Mutational study of a minibinder against a PTS EIIA type-2 domain

The target was a PTS EIIA type-2 domain-containing protein from Companilactobacillus, possibly just one domain of it. The binder was a 71-residue minibinder.

Target sequence: MFKIFRKNHTTANIELKDNNQLSALKLAAKKAADEFNIDEQNIQSSIFASAAAGNIIIEDRAVFMFATSEKKSNVHTMTLTFKDPIAWGNDKTPIDYIIVGIFPEDSEQSTVDDMTDKITNIMHDKSSQLDDIKFNDSGLNKLNQSFTD

Starting binder sequence: MAEDFDLENIDPERDEDAFRRWAERLVRDQLRHLRRRGHEDATLETVAEALIAFSNDAMAPLLRDLKRRLQ

Predicted complex (target, then binder):
Amino acid sequence: MFKIFRKNHTTANIELKDNNQLSALKLAAKKAADEFNIDEQNIQSSIFASAAAGNIIIEDRAVFMFATSEKKSNVHTMTLTFKDPIAWGNDKTPIDYIIVGIFPEDSEQSTVDDMTDKITNIMHDKSSQLDDIKFNDSGLNKLNQSFTD
Amino acid sequence: MAEDFDLENIDPERDEDAFRRWAERLVRDQLRHLRRRGHEDATLETVAEALIAFSNDAMAPLLRDLKRRLQ
Repeated sequence: MFKIFRKNHTTANIELKDNNQLSALKLAAKKAADEFNIDEQNIQSSIFASAAAGNIIIEDRAVFMFATSEKKSNVHTMTLTFKDPIAWGNDKTPIDYIIVGIFPEDSEQSTVDDMTDKITNIMHDKSSQLDDIKFNDSGLNKLNQSFTD
Repeated sequence: MAEDFDLENIDPERDEDAFRRWAERLVRDQLRHLRRRGHEDATLETVAEALIAFSNDAMAPLLRDLKRRLQ
């Protein structure tokens, strides 16, 4: 099969009927499974485990979580934005960006930490633009692509 | 795998059994992932507590009951 240039894996301006953390996590898992052709049950439990271990909150509005897959040889990212913020965690932080990093199963923690730092720095550098990017399909795609450049 | 309910439109009387089975599997699988990642403090109780915190008024009572049964 030929390698094809692919769009970033993003969905902008999502509306949940019940705007809660559980629904957002389940949606993130389904989209990751569909976008990356991964078993939904396995990626779901991996994403939920990341959330249960504690989330990395970036710029008081984004959450980064990592997941692993036996099917991947490289790090991939998926970014979702939500029309209405989700009250996230015990602090009820209003989150409107979810970033999922999908790592090879055998990734070392230093690889996860390096990607976390890179994403954190990019989000910080773009902080004044995040309100506009959140609703812009092209801008969101470019943002997500920059995480893995 | 067997999603006989819609999480965004859960009906506690109709969906209780399907939701409970899904949540139990999810809690057990999460614990397995956490322990592989070095979170040896993690227990079924702490994972279930996180799931309750993620939920809403319709789901939380079902998840509290699940937590009790898993102990």

The site centred on two helical stretches of the target, Gln21 to Lys26 and Glu40 to Ala53, bordered by the Leu16 to Asn20 loop, the strand carrying Phe66, and Glu105. The starting binder laid its first helix along target Gln41 to Ala49, its second helix near Phe48, and its N-terminal loop beside Lys17 and Lys26.

All structures and binding effects here were predicted by computation, not measured. Every mutation was made in the binder, and each mutant was compared with the template, meaning the best design up to that point.

Mutant 1. The mutation p.Asp29Gln changed a residue of the first helix that hydrogen-bonded to target Gln41. It was predicted to be neutral, and the template was kept. Glutamine preserved the bond and added packing against target Gln41 and Ser45, which suggested that neither a negative charge nor extra reach mattered much here.

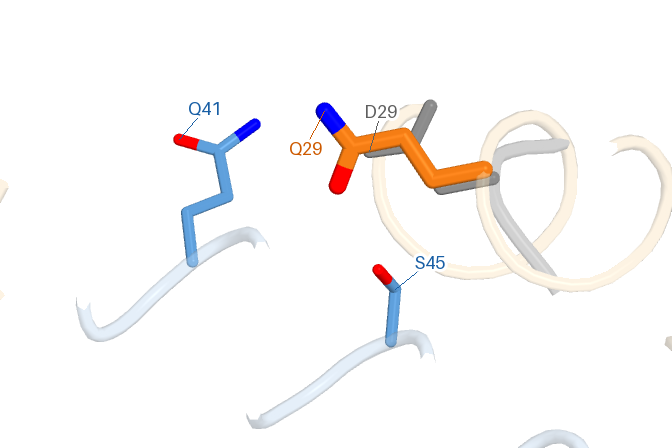
The p.Asp29Gln site with target Gln41 and Ser45, showing the old side chain in gray, the new one in orange and target residues in blue. The close-ups each come from a single predicted structure, whose polar contacts are dashed; the discussion ignores those that don't recur across predictions.

Mutant 2. This mutant combined p.Asn9Leu, p.Leu26Ala and p.Leu34Arg. Loop residue Asn9 had no lasting target contact, while in the first helix Leu26 rested on target Gln44, Ser45 and Phe48, and Leu34 on Ala49. Predicted affinity was far lower, and the set was dropped. No reliable complex emerged. Shrinking one leucine and putting a charge in place of another could each have spoiled the nonpolar contact, but their effects were not separated.

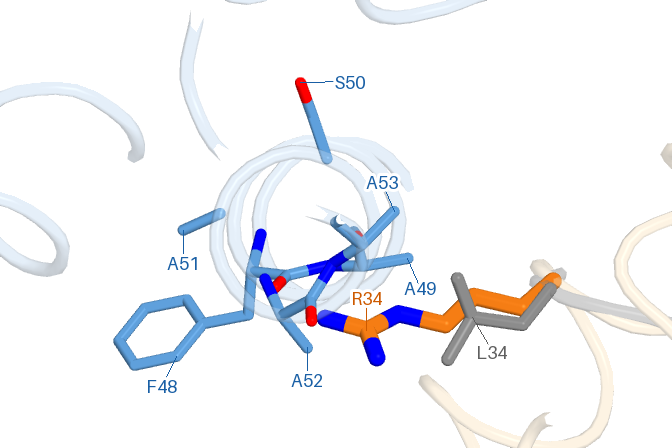
The p.Leu34Arg site, overlaid on the template's pose, with target Phe48 to Ala53.

Mutant 3. In the first helix, p.His33Leu replaced a histidine that hydrogen-bonded to target Ser45 and lay against Ser45 and Ser46. Computed binding went down, so histidine stayed. Leucine touched both serines and target Ala49 but could not hydrogen-bond. Binder Arg25 and Asp29 gained bonds to target Gln41 and Ser45, respectively, while binder Asn56 lost its bond to Asp18. A wholly nonpolar side chain may have been a poor neighbour for the serine hydroxyls.

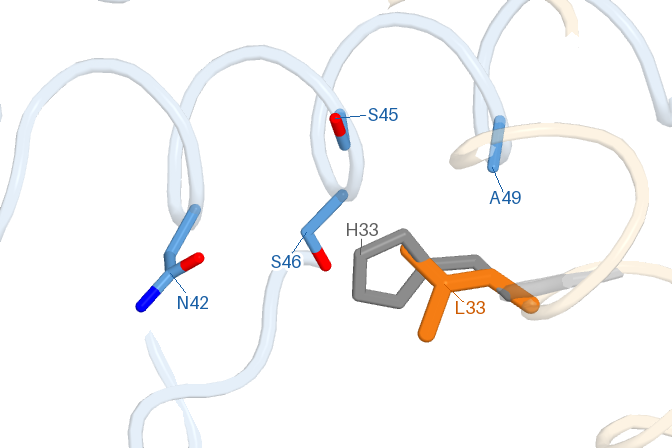
The p.His33Leu site with target Asn42, Ser45, Ser46 and Ala49.

Mutant 4. At the N-terminus, p.Met1Arg altered a residue whose backbone hydrogen-bonded to target Gln41. The predicted effect was negative, and the mutation was discarded. The binder could not be placed with confidence. Arginine offers the same backbone, so the contacts did not explain this result.

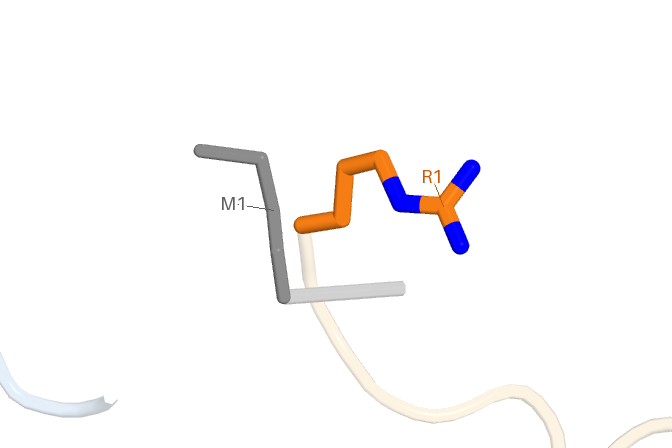
The p.Met1Arg site, overlaid on the template's pose, with no target residue near enough to draw.

Mutant 5. The mutation p.Leu7Lys fell in the N-terminal loop, where leucine leaned on target Leu22 and Lys26. The mutant was expected to be a much weaker binder and was set aside. Its position on the target was uncertain. In this template, the loop may have been sensitive to trading a nonpolar contact for a positive charge near target Lys26.

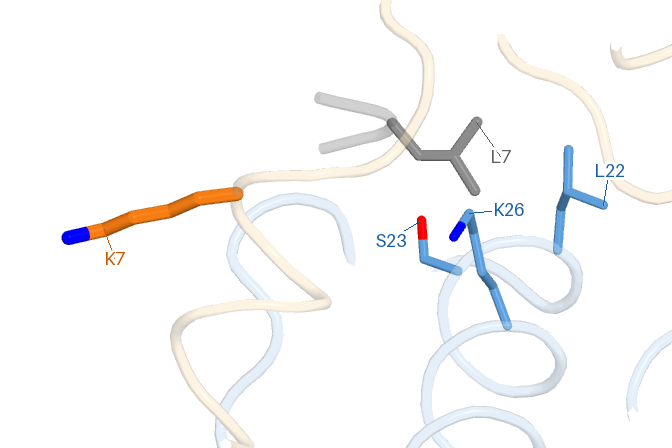
The p.Leu7Lys site, overlaid on the template's pose, with target Leu22, Ser23 and Lys26.

Mutant 6. With p.Asp29Ser, the hydrogen-bond partner of target Gln41 was shortened. Predicted affinity was about the same, leaving the template in place. Serine bonded to target Ser45 instead, and binder Trp22 gained packing on target Leu22 and Phe48. Position 29 seemed to accept polar side chains of several lengths, each reaching a nearby partner.

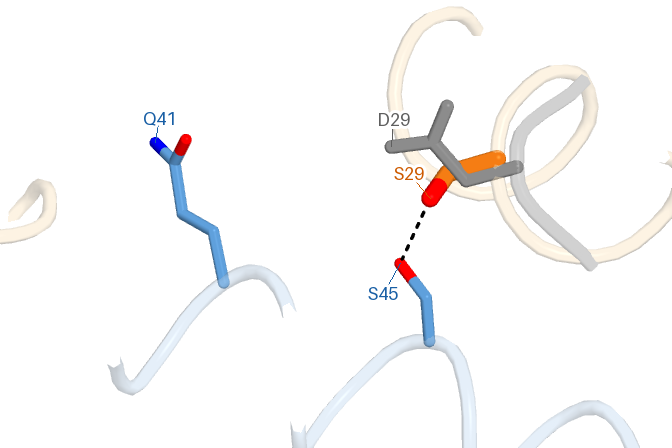
The p.Asp29Ser site with target Gln41 and Ser45.

Mutant 7. Here p.Arg25Tyr, p.Phe54Val and p.Ser55Asp were made together. Arg25 in the first helix grazed target Gln41, and loop residue Ser55 grazed Leu22. Phe54, in the second helix, contacted target Gln21, Leu22, Leu25, Phe48 and Ala51 and shared a backbone hydrogen bond with Leu22. The combination was predicted to be deleterious and was not kept. Tyr25 and Asp55 packed on target Gln41 and Leu22, respectively, but Val54 lost Phe48, Ala51 and the backbone bond. The binder's N-terminal loop also shifted from target Lys26 toward Glu40 and Gln41. Valine was plausibly too short for this hydrophobic patch, though it was not tested alone.

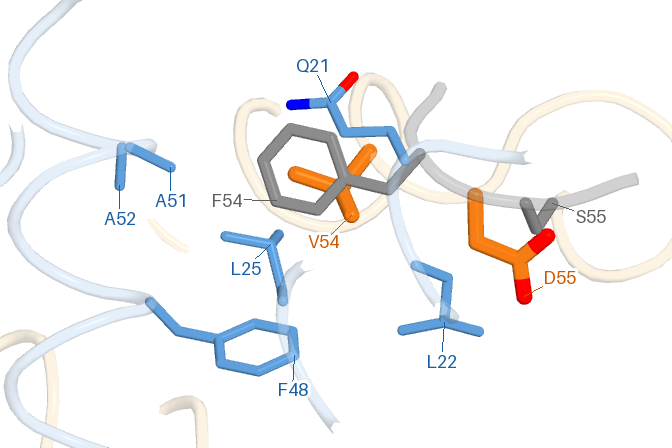
The p.Phe54Val and p.Ser55Asp sites with target Gln21, Leu22, Leu25, Phe48, Ala51 and Ala52.

Mutant 8. The mutation p.Phe5Ile changed an N-terminal loop residue with no persistent target contact. Computed binding went up sharply, and this mutant became the template. The Ile5 backbone hydrogen-bonded to target Lys26, and binder Asp4 took over the salt bridge to that lysine from Glu3, though it also lay near the like-charged target Glu40. Since the isoleucine side chain made no evident contact, it may have acted by restricting the loop's shape. The new bonds alone need not account for so large a gain.

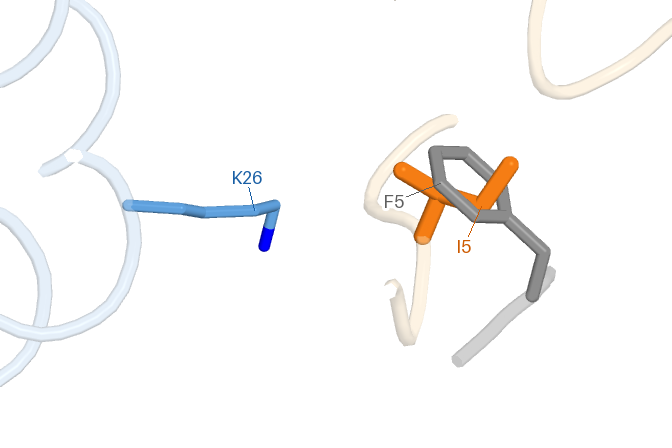
The p.Phe5Ile site with target Lys26, the old binder overlaid on the new pose.

Mutant 9. This mutant carried p.Ile5Leu, p.Leu7Pro and p.Gln30Arg. In the template, the Ile5 backbone bonded to target Lys26, Leu7 touched Leu22 and Lys26, and Gln30 in the first helix lay over Ser45, Phe48 and Ala49. The predicted effect was strongly negative, and none of the three was retained. No dependable pose was found. Proline could have distorted the loop, or arginine could have crowded a largely nonpolar surface.

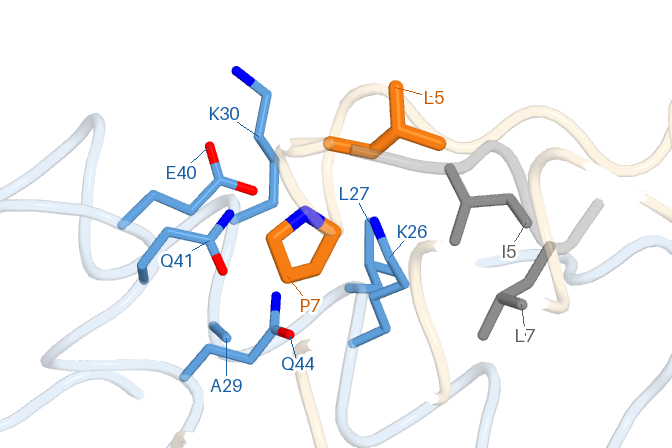
The p.Leu7Pro and p.Ile5Leu sites, overlaid on the template's pose, with target residues including Lys26, Glu40, Gln41 and Gln44.

Mutant 10. Late in the first helix, p.Arg36Glu reversed the charge of a residue that formed a salt bridge with target Glu105. Predicted affinity was much lower, so arginine remained. The complex could not be modelled reliably. The likely cause was repulsion between two carboxylates, which can cost more than simply removing an exposed salt bridge.

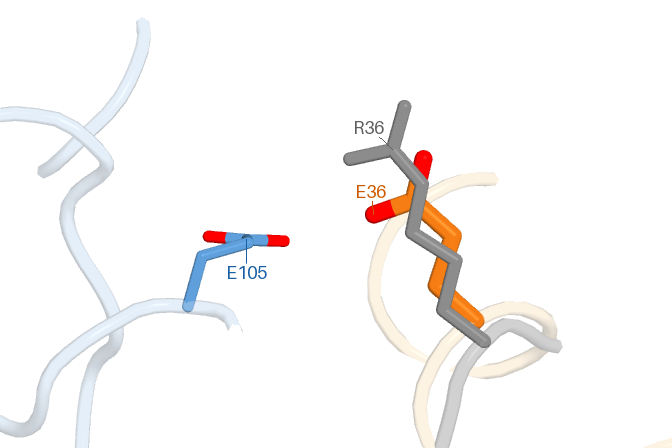
The p.Arg36Glu site, overlaid on the template's pose, with target Glu105.

Mutant 11. The mutations were p.Glu8Met, p.Leu26Phe and p.Leu51Lys. Loop residue Glu8 touched target Lys17 and bonded to its backbone, Leu26 covered Gln44, Ser45 and Phe48, and Leu51 in the second helix also met Phe48. Together they were predicted to be highly deleterious, and the template stood. The binder had no well-defined placement. A lost hydrogen bond, a bulkier ring and a charge beside target Phe48 were all possible causes.

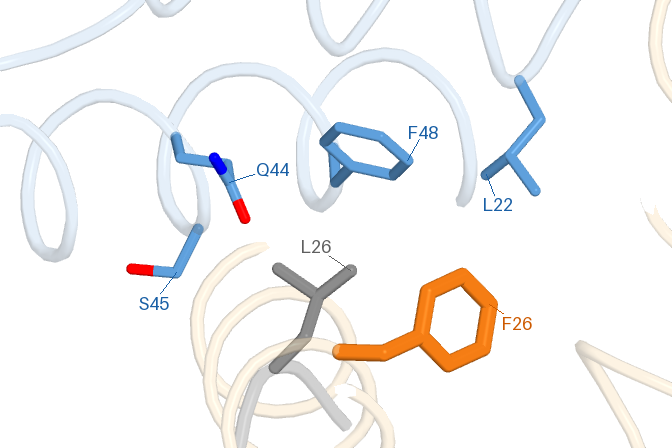
The p.Leu26Phe site, overlaid on the template's pose, with target Leu22, Gln44, Ser45 and Phe48.

Mutant 12. The mutation p.His33Leu was repeated in the Ile5 template, where histidine bonded to target Asn42 and Ser45 and packed on Ser45, Ser46 and Ala49. Computed binding fell steeply, and the mutant was rejected. Leucine kept the packing but neither bond. Binder Trp22 and Arg37 also lost bonds to target Gln44 and the Ser46 backbone, and binder Gln30 left Ser45. A nonpolar group among these polar residues apparently unsettled contacts along the helix.

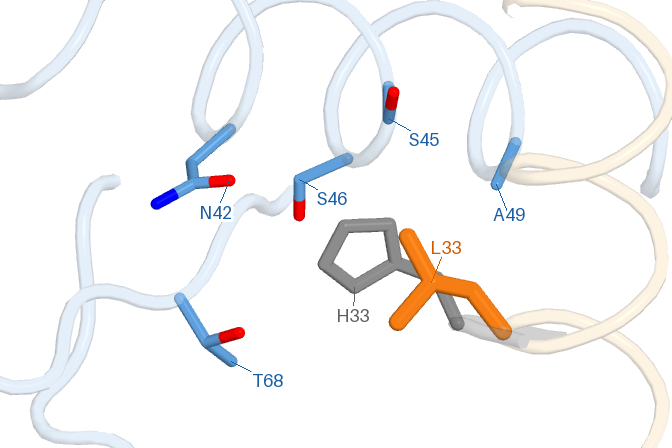
The p.His33Leu site with target Asn42, Ser45, Ser46, Ala49 and Thr68.

Mutant 13. In the loop after the second helix, p.Asn56Gly removed a side chain that hydrogen-bonded to target Asp18. This was predicted to be beneficial, and the mutant became the template. Glycine only brushed target Asn20, so added contact did not explain the gain. Its backbone freedom may have eased the turn beside binder Phe54.

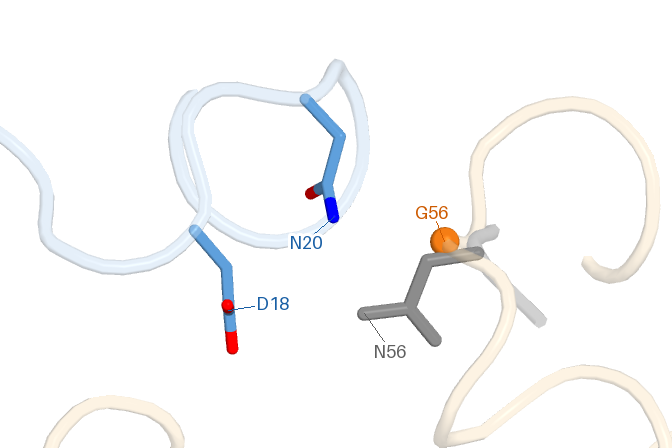
The p.Asn56Gly site with target Asp18 and Asn20.

Mutant 14. This mutant joined p.Glu8Gln, p.Gln30Val and p.Phe54Met. Glu8 touched target Leu16 and Lys17 and bonded to the Lys17 backbone, while Gln30 lay over Ser45, Phe48 and Ala49. Phe54 packed on target Gln21, Leu22, Leu25, Phe48 and Ala51, with backbone bonds to the first two. Predicted affinity was higher, and all three mutations entered the template. Gln8 added bonds to target Ser23 and the Asp18 backbone, perhaps because an amide can donate as well as accept. Val30 covered the same residues with a nonpolar side chain. Met54 kept both backbone bonds and exchanged target Leu25 for Ala52. Any of the three could have contributed.

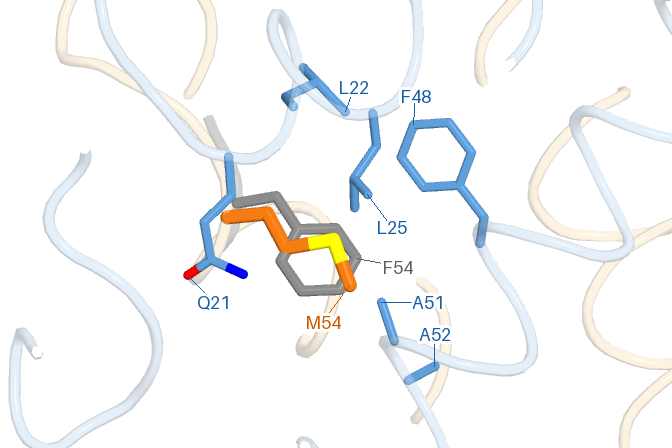
The p.Phe54Met site with target Gln21, Leu22, Leu25, Phe48, Ala51 and Ala52.

Mutant 15. The mutation p.Leu51Lys was made alone, at a leucine that rested against target Phe48. The mutant was expected to be a far weaker binder, and leucine was retained. No trustworthy pose was obtained. Burying a charge against the ring probably disrupted the interface or the binder's own packing, and could have sufficed to explain mutant 11.

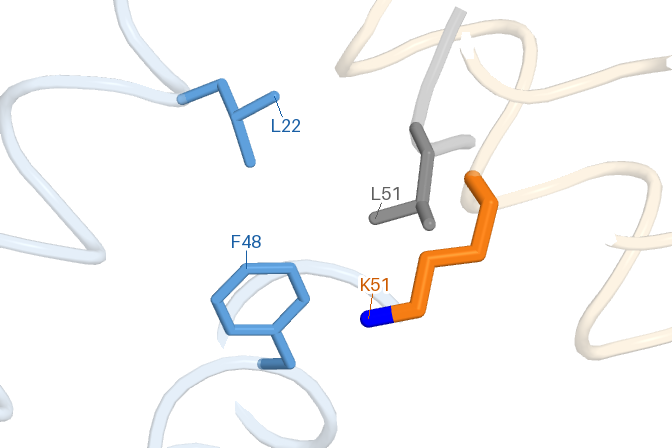
The p.Leu51Lys site, overlaid on the template's pose, with target Leu22 and Phe48.

Mutant 16. With p.Leu7Gln, a polar residue replaced the leucine lying on target Leu22 and Lys26. Computed binding hardly moved, and the template was unchanged. Gln7 made no stable contact, and binder Asp4 and Ile5 lost their bonds to target Lys26, with Asp4 also moving away from Glu40. These loop contacts seemed dispensable in this template, perhaps because the rest of the interface now held the binder in place.

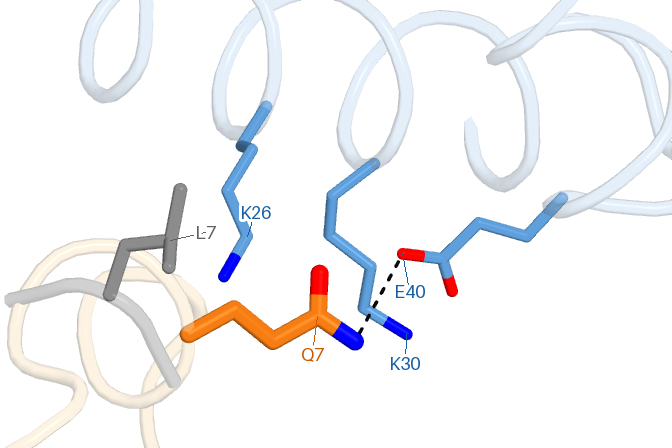
The p.Leu7Gln site with target Lys26, Lys30 and Glu40, the old binder overlaid on the new pose.

Mutant 17. The mutations p.Leu7Lys, p.His33Asn and p.Arg36Asn were combined. Leu7 touched target Leu22 and Lys26, His33 bonded to Ser45 and packed on Ser45, Ser46 and Ala49, and Arg36 paired with Glu105. The set was predicted to be neutral and was not adopted. Lys7 and Asn36 held no lasting contacts, Asn33 touched only target Ala49, and the loop again released Lys26. Binder Arg37 gained packing on target Ser50 and a bond to the Phe66 backbone, possibly compensating. In this combination, neither the His33 bond nor the Arg36 bridge appeared essential, and the contrast with mutant 5 suggested that the cost of Lys7 depended on its background.

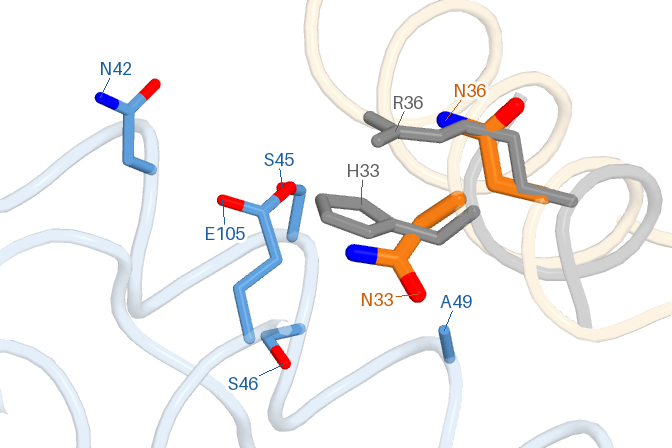
The p.His33Asn and p.Arg36Asn sites with target Asn42, Ser45, Ser46, Ala49 and Glu105.

The best design overall was mutant 14, carrying p.Phe5Ile, p.Glu8Gln, p.Gln30Val, p.Phe54Met and p.Asn56Gly. Its interface was modelled with confidence, and its predicted affinity was far higher than that of the starting binder.

Final binder sequence: MAEDIDLQNIDPERDEDAFRRWAERLVRDVLRHLRRRGHEDATLETVAEALIAMSGDAMAPLLRDLKRRLQ

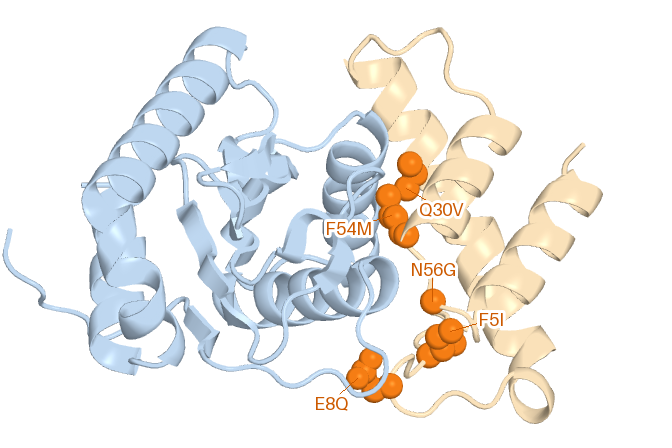
The whole final complex, with the target in pale blue, the binder in pale orange and the side chains that differ from the start as orange spheres.

The predictions favored nonpolar cover for target Leu22, Phe48 and Ala49, supplied by binder Trp22, Leu26, Val30, Leu34, Leu51 and Met54. Position 54 appeared to need a hydrophobic side chain long enough to reach target Phe48 while its backbone bonded to Gln21 and Leu22. In the binder's loops, the predictions favored isoleucine at 5 and glycine at 56, the two gains traced to single mutations, probably through backbone shape. Glutamine at 8, like Val30 and Met54, was supported only in combination.

Along the target's serine-rich face, the predictions favored a polar residue at binder position 33, with Arg37 bonding to target Ser46, and accepted several polar residues at 29. They argued against lysine at 51, leucine at 33, arginine at 1 and a negative charge at 36 facing target Glu105. Leucine was the safest choice at 7, although the final template tolerated polar replacements there.